# Editing an antibody against a plant ubiquitin-like protein

The target is a ubiquitin-like domain-containing protein from Nepetoideae, a subfamily of the mint family. The binder is an antibody Fv with a heavy chain (HC) and a light chain (LC).

Target: MEGRATTSGKSRLDQPLQHKTVVAIKSQDGDTAYYRVEREKKIGVLLSIYCKGRNIKKSDVTFIHDGVRIQPTKTFIQLGIKDGDEIDAMVHQNGGGYLC

Starting design: VH: DVQLQESGPSLVKPSQTLSLTCSVTGDSIELKLQSWIRKFPGNRLEYMGYVLDKKNYYYNPSLKSRISITRDTSKNQYYLDLNSVTTEDTATYYCANGRSPYWGQGTLVTVSA VL: DIVLTQSPATLSVTPGNSVSLSCRASQSVGHRLHWYQQKSHESPRLLIKYSNTRESGIPSRFSGSGSGTDFTLSINSVETEDFGMYFCQQNYKSPYTFGGGTKLEIK

Predicted complex (target, then binder):
Amino acid sequence: MEGRATTSGKSRLDQPLQHKTVVAIKSQDGDTAYYRVEREKKIGVLLSIYCKGRNIKKSDVTFIHDGVRIQPTKTFIQLGIKDGDEIDAMVHQNGGGYLC
Amino acid sequence: DVQLQESGPSLVKPSQTLSLTCSVTGDSIELKLQSWIRKFPGNRLEYMGYVLDKKNYYYNPSLKSRISITRDTSKNQYYLDLNSVTTEDTATYYCANGRSPYWGQGTLVTVSA
Amino acid sequence: DIVLTQSPATLSVTPGNSVSLSCRASQSVGHRLHWYQQKSHESPRLLIKYSNTRESGIPSRFSGSGSGTDFTLSINSVETEDFGMYFCQQNYKSPYTFGGGTKLEIK
């Protein structure tokens, strides 16, 4: 009666948990980077790693999840970011089609 | 519940500027990506553009020289301005954002002399 | 621009039967393909996001599948409330684009 035994209290104490969540950061041109993260950590560290790896200033990019700007002080849990989710890295439009 | 509602004129003359407002209730727009979409007669949809803030916006190239999308977080509103309209701009205009599964109700704008 | 081609243009079905709606992209959009429903005189609503994830409140008879260029919206046991227009939309690469729609109507 392995594995599925219905016993009092302790029959399924510690199934291995999925230890890490995988999150993607995708730029507007389709370039995608993948990261393993701990969901209880603040997302700002990941965003800094992404910017450093791409030689992008943090001030030149905005990060969006599900249509909402990411606040760097929030955890992945607080933002509702789950395994397999994608974050949009939106490089700012400096002057955005200025006409003169 | 988040609700979006478009408002503005239903009739605009050719060569004028079409100006619409999207009023949002039930949540703050400060962190939201706001889009404008229009549906032409015959059910063709066109994504017009988005705004997040002054540095982060996008306009469809087909409209680039004519379109402006802006916002006022103090009024919790988004705005669409489309310059130099022609009869081909006749459509139902919708606003949408990243937190509401429903778009606004839509507003029919007719461009006619 | 990424062109999304929906087929068929019109799909006639007797309530209780199941249907599949196709959306094909001119180039890969990964999983960045979303499905909307618009009934007559109503606002469009999101049904399925990221190819296969049902939006909160959407009945389980709706499901989505596919990745890359070939996507399917399935409706098991169509109900009378399901008739209307269905659109696919990609937000993989700007400009974001919509498919031409499939009209689901009573047979």

The site spans strands carrying K26, T62, I64, E86, D88 and M90, the loop from D66 to R69, and the tail from H92 onward. Numbering is sequential along each chain. Binder residues are marked HC or LC, and unmarked residues are the target's.

All structures and binding changes here come from computer prediction, not from the lab. Each step is compared with the parent, the best design so far.

## Step 1: HC L33E + HC Y57G

With HC L33E + HC Y57G, predicted affinity decreases. The glutamate keeps the leucine's backbone hydrogen bond to G67, while the glycine gives up the tyrosine's packing against Q93. Either the added charge or the missing ring could be responsible, and the starting design remains the parent.

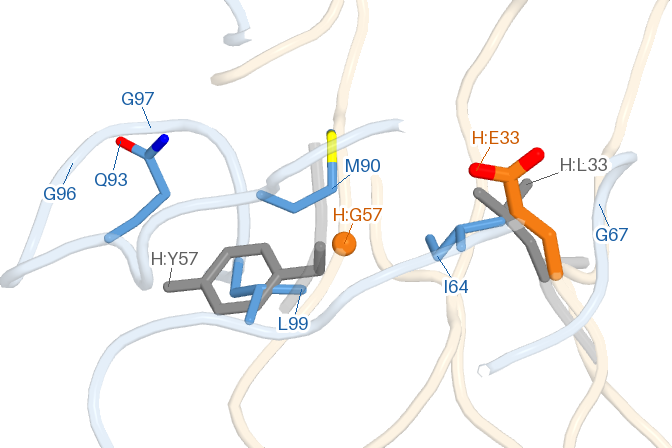
HC L33E + HC Y57G near G67, M90 and Q93, with old side chains gray, new ones orange and target residues blue. Only one of the repeated predictions is pictured each time, with dashes for its possible hydrogen bonds; the discussion ignores those that don't recur across predictions.

## Step 2: HC L31D + HC Y50L

HC L31D + HC Y50L brings a predicted gain. In CDR-H1, the aspartate keeps the backbone hydrogen bond to R69 but loses Q71. In CDR-H2, the leucine only grazes M90, where the tyrosine sat snugly. An acid may suit the positive surroundings of R69, though neither replacement is tested alone. Both carry forward.

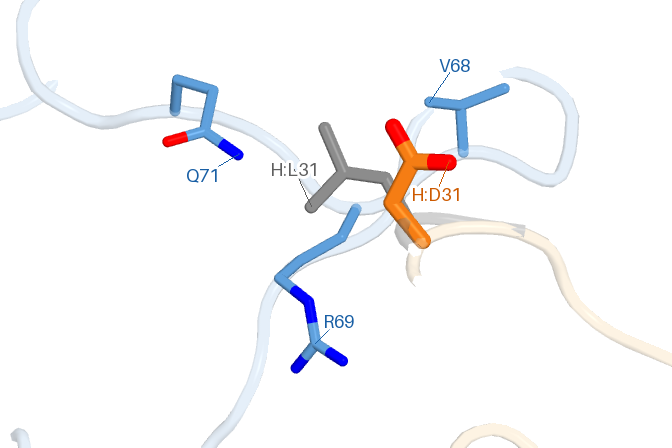
HC L31D with V68, R69 and Q71.

## Step 3: HC K55L

HC K55L leaves predicted binding about the same. Leucine rests against H92 just as lysine does, suggesting that this contact needs no charge. The parent keeps its lysine.

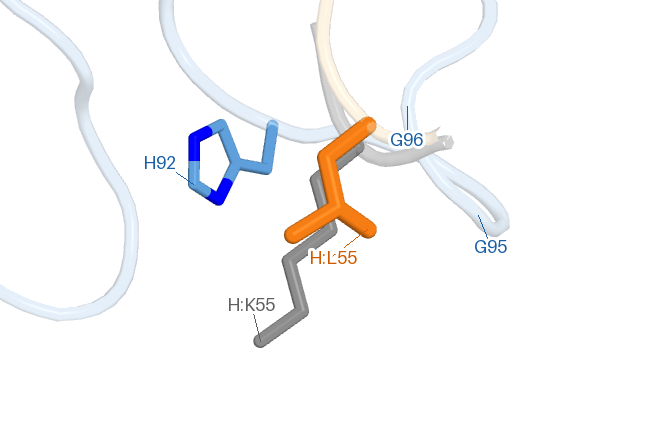
HC K55L with H92, G95 and G96.

## Step 4: HC N56L

Predicted affinity increases with HC N56L. The asparagine hydrogen-bonds to T62 and touches M90. Leucine gives up that bond but nestles against T62, M90 and H92. Covering this partly nonpolar patch probably outweighs one polar link, and this design becomes the parent.

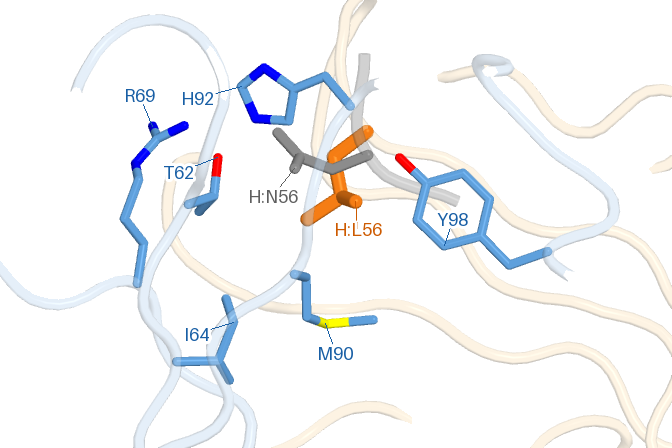
HC N56L with T62, I64, M90 and H92.

## Step 5: HC R99I

HC R99I makes little predicted difference and is not kept. The CDR-H3 arginine lies against V68, whereas isoleucine finds no lasting partner. That contact appears dispensable.

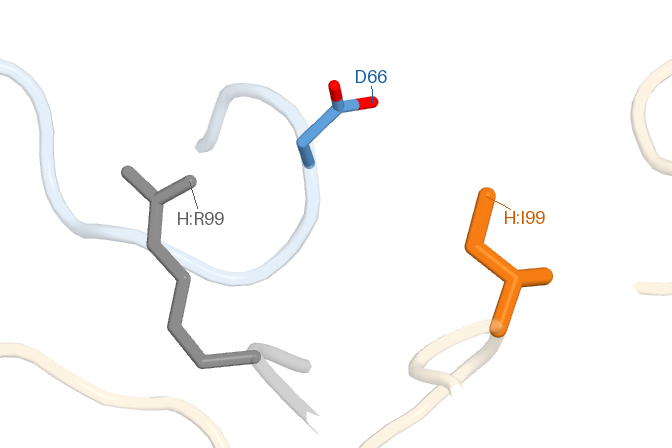
HC R99I near D66, with the old binder overlaid on the new pose.

## Step 6: HC Y58F

Predicted binding holds steady with HC Y58F. Without its hydroxyl, the ring still meets Y98 and also reaches M90. The hydroxyl seems unimportant, but the extra contact brings no clear benefit, so the parent stands.

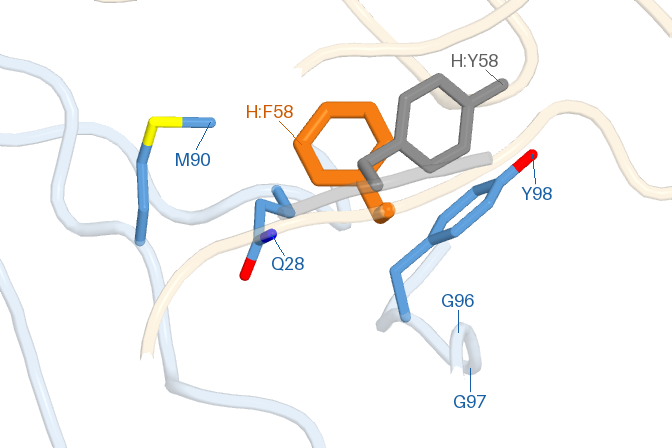
HC Y58F with M90, G97 and Y98.

## Step 7: LC R32H

LC R32H causes a large predicted loss. The CDR-L1 arginine forms salt bridges with both E86 and D88, despite the like charge of nearby K26. Histidine, shorter and mostly neutral, still touches K26 and hydrogen-bonds to E86, but makes neither bridge. This acidic pair apparently needs a long, positive partner, and the arginine stays.

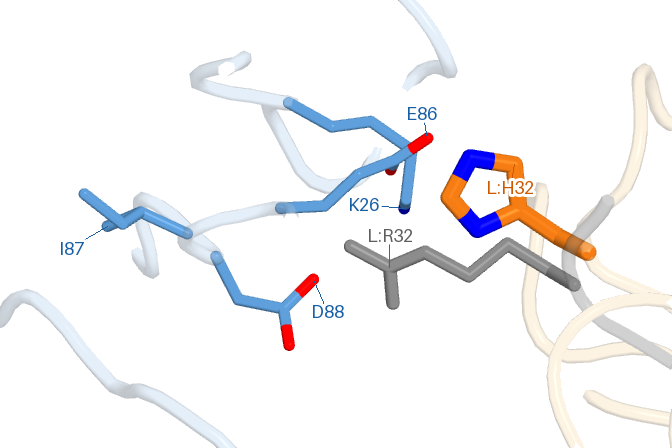
LC R32H with K26, E86 and D88.

## Step 8: HC K32V + HC R99I

HC K32V + HC R99I leaves predicted affinity essentially unchanged. Both original side chains lean on V68. The valine merely brushes G67, and the isoleucine again has no stable contact. Even together, these V68 contacts seem to matter little. Neither replacement is kept.

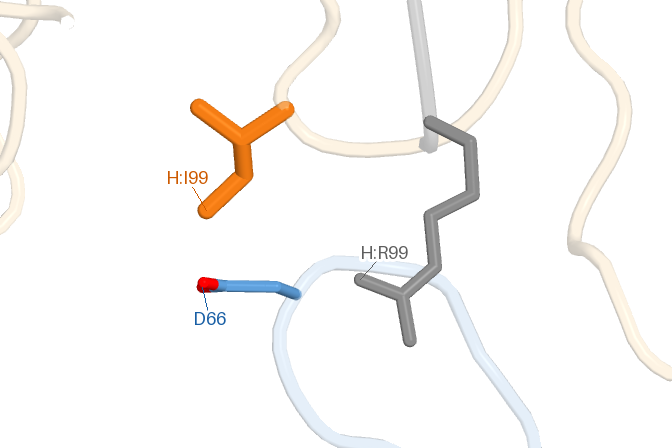
HC R99I near D66, with the old binder superimposed on the new pose.

## Step 9: LC Y92H + LC K93N

Predicted binding is weaker with LC Y92H + LC K93N. In CDR-L3, the tyrosine lies against K26 and G30, with a backbone hydrogen bond to K26, which histidine hardly reaches. The asparagine loses the lysine's contact with C100. Either loss could matter, and the pair is dropped.

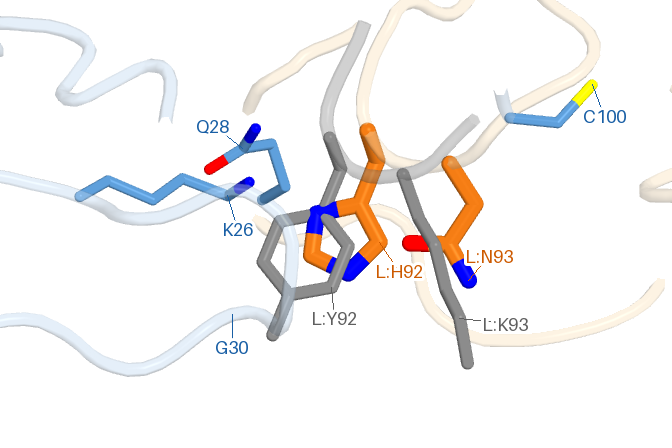
LC Y92H + LC K93N with K26, G30 and C100.

## Step 10: LC S94D

LC S94D is neutral in the prediction. Serine skims Y98 and C100, and aspartate skims Q28 instead. The position looks peripheral, and the serine stays.

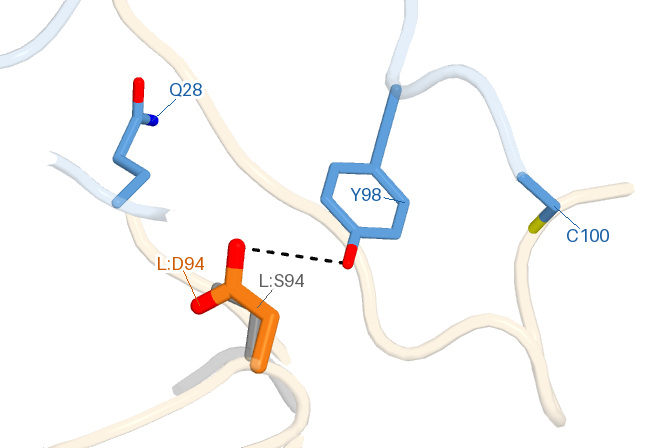
LC S94D with Q28, Y98 and C100.

## Step 11: LC K93D

With LC K93D, predicted affinity decreases. Aspartate loses C100 without finding another partner, and neighboring LC Y92 slips off G30. A short, polar side chain may support this loop poorly, which would also fit step 9. The parent is unchanged.

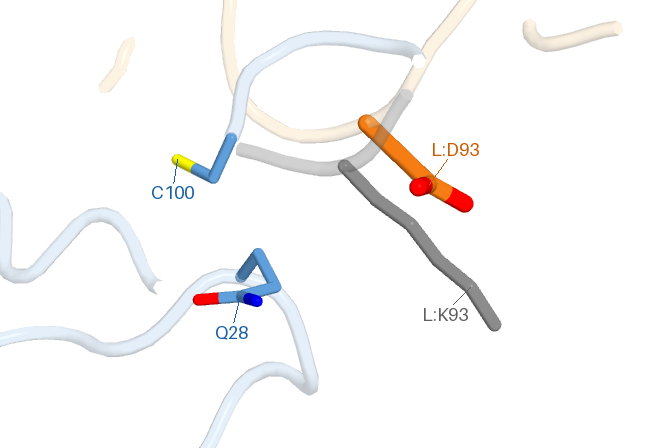
LC K93D with Q28 and C100.

## Step 12: HC K55R + LC S94L

HC K55R + LC S94L gives no clear predicted change. Arginine keeps the H92 packing and adds hydrogen bonds to H92 and the S59 backbone, while leucine loses the serine's faint contacts. The new bonds may do little more than replace bonds to water. Neither replacement carries forward.

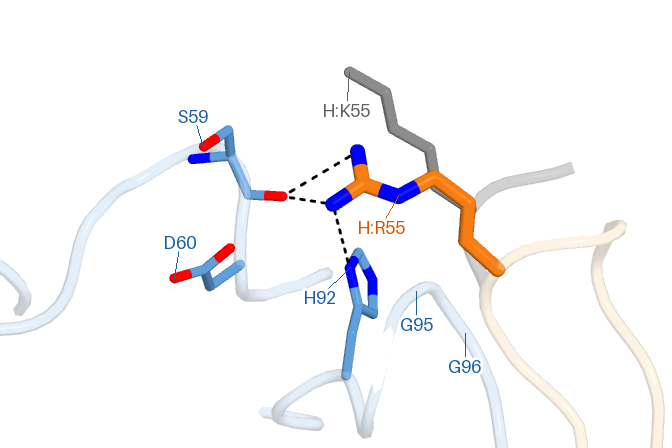
HC K55R with S59, D60 and H92.

## Step 13: HC G98L

Predicted affinity stays level with HC G98L. The CDR-H3 glycine sits at the fringe of D66 and G67. Leucine makes no persistent contact, although HC R99 now meets both residues. The added bulk seems to have nothing to fill and is not kept.

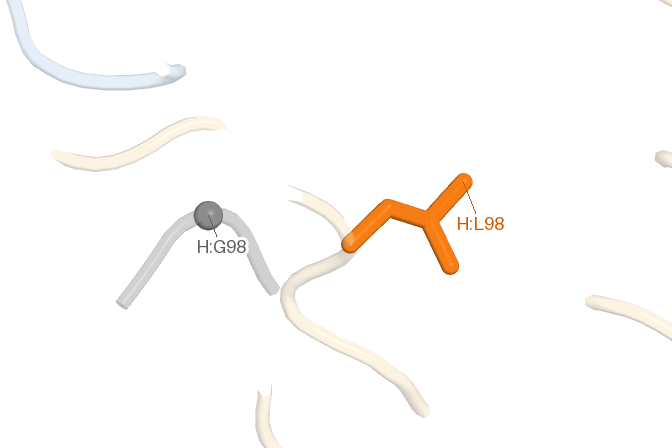
HC G98L, with the old binder overlaid on the new pose and no target residue close enough to draw.

## Step 14: HC L56Q + HC R99K

HC L56Q + HC R99K produces a predicted loss. Glutamine abandons T62, M90 and H92, and lysine lets go of V68. Since HC R99 tolerates isoleucine, losing the leucine is the likelier cause, though this step cannot separate the two. The parent stands.

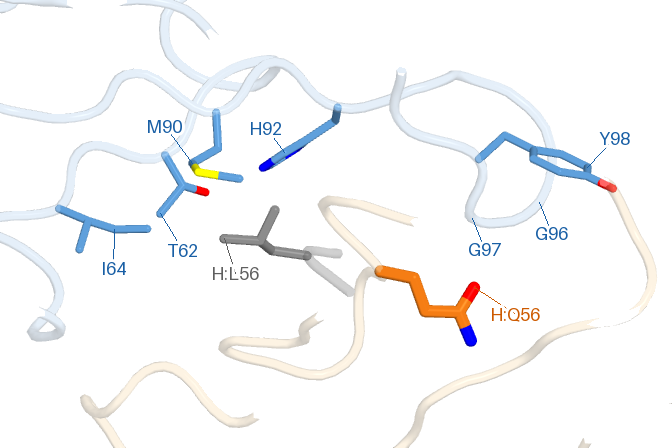
HC L56Q with T62, M90 and H92.

## Step 15: HC L52E

Predicted binding weakens with HC L52E. The CDR-H2 glutamate keeps the leucine's packing against R69 and adds a salt bridge to it. HC E30 also gains a bridge to R69, but HC D53 loses its own. With HC D31 already nearby, another acid may crowd like charges around one arginine. The leucine stays.

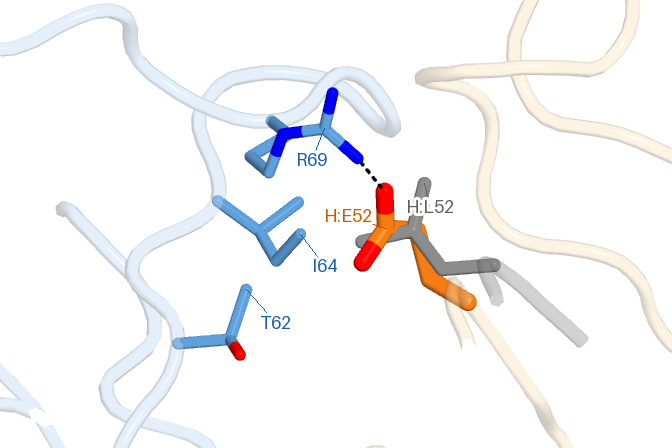
HC L52E with T62, I64 and R69.

## Step 16: LC Y92D

LC Y92D lowers predicted affinity. Aspartate forms a salt bridge with K26 but gives up the backbone hydrogen bond and the packing against K26 and G30. As in step 9, the broad tyrosine ring seems hard to replace, and it remains in the parent.

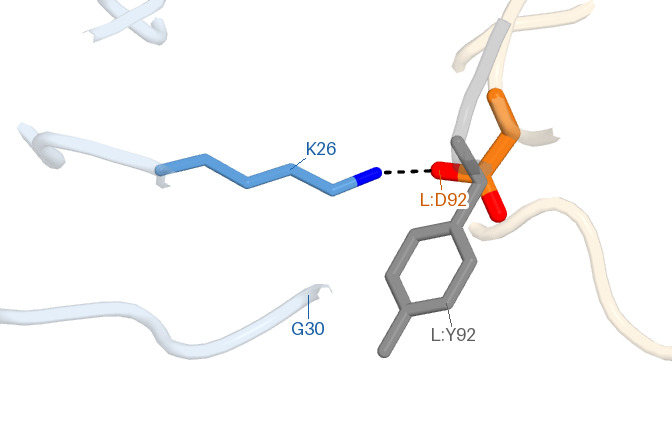
LC Y92D with K26 and G30.

## Step 17: LC K93L

Predicted binding is stronger with LC K93L. Leucine trades the lysine's C100 contact for packing against D29. Asparagine and aspartate lose C100 too but gain no partner, so a longer, nonpolar side chain may simply fit this spot better. This design becomes the parent.

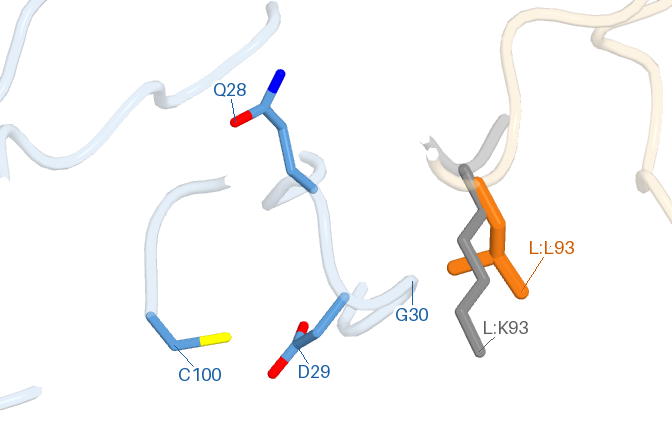
LC K93L with Q28, D29, G30 and C100.

## Step 18: HC K55R

On its own, HC K55R leaves predicted affinity about where it is. Arginine again keeps the H92 packing and adds hydrogen bonds to H92 and the S59 backbone, with no evident benefit. The lysine stays.

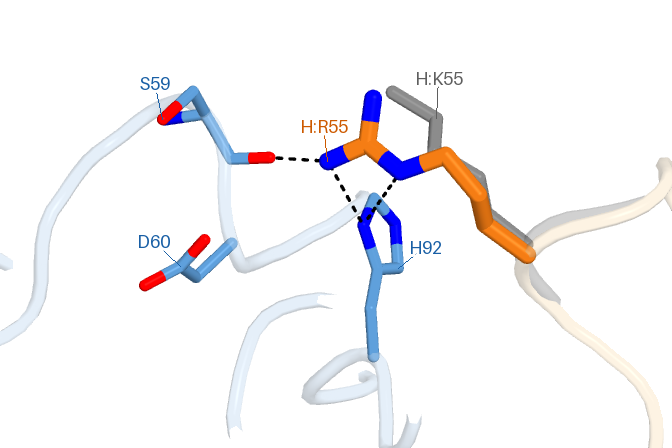
HC K55R with S59, D60 and H92.

## The resulting design

The best design is the parent from step 17, carrying HC L31D + HC Y50L + HC N56L + LC K93L. Its predicted binding is far stronger than the starting design's, and its interface is modelled with confidence.

Final design: VH: DVQLQESGPSLVKPSQTLSLTCSVTGDSIEDKLQSWIRKFPGNRLEYMGLVLDKKLYYYNPSLKSRISITRDTSKNQYYLDLNSVTTEDTATYYCANGRSPYWGQGTLVTVSA VL: DIVLTQSPATLSVTPGNSVSLSCRASQSVGHRLHWYQQKSHESPRLLIKYSNTRESGIPSRFSGSGSGTDFTLSINSVETEDFGMYFCQQNYLSPYTFGGGTKLEIK

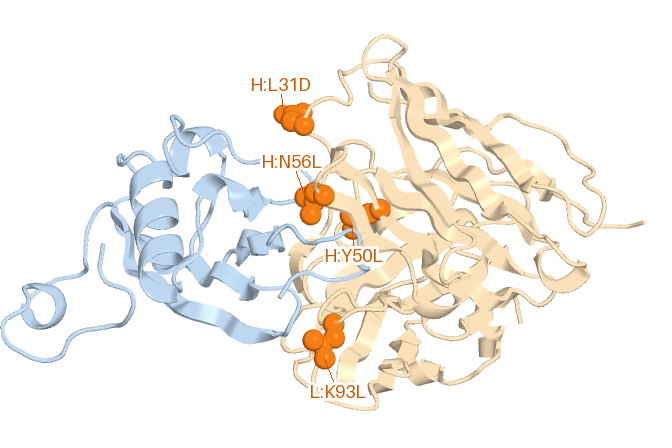
The whole final complex, with the target pale blue, the binder pale orange and side chains that differ from the start as orange spheres.

## What this target wants

The predictions favor a long, positive side chain bridging E86 and D88, as LC R32 does. They also favor close packing: leucine at HC 56 over T62 and M90, tyrosine at LC 92 against K26 and G30, and leucine at LC 93 beside D29.

In the modelled complex, HC E30 and HC D53 form salt bridges with R69, HC L52 packs against it, and HC D31 and HC L33 hold the same loop through backbone hydrogen bonds. LC K49 pairs with D66, though no step tests it. HC 32, 55, 58, 98 and 99 and LC 94 tolerate the replacements tried.

The predictions argue against histidine at LC 32, acids at HC 52, LC 92 or LC 93, and probably polar side chains at HC 56. A new salt bridge or hydrogen bond is not enough here to raise predicted affinity, especially when it displaces packing or an existing charge pair.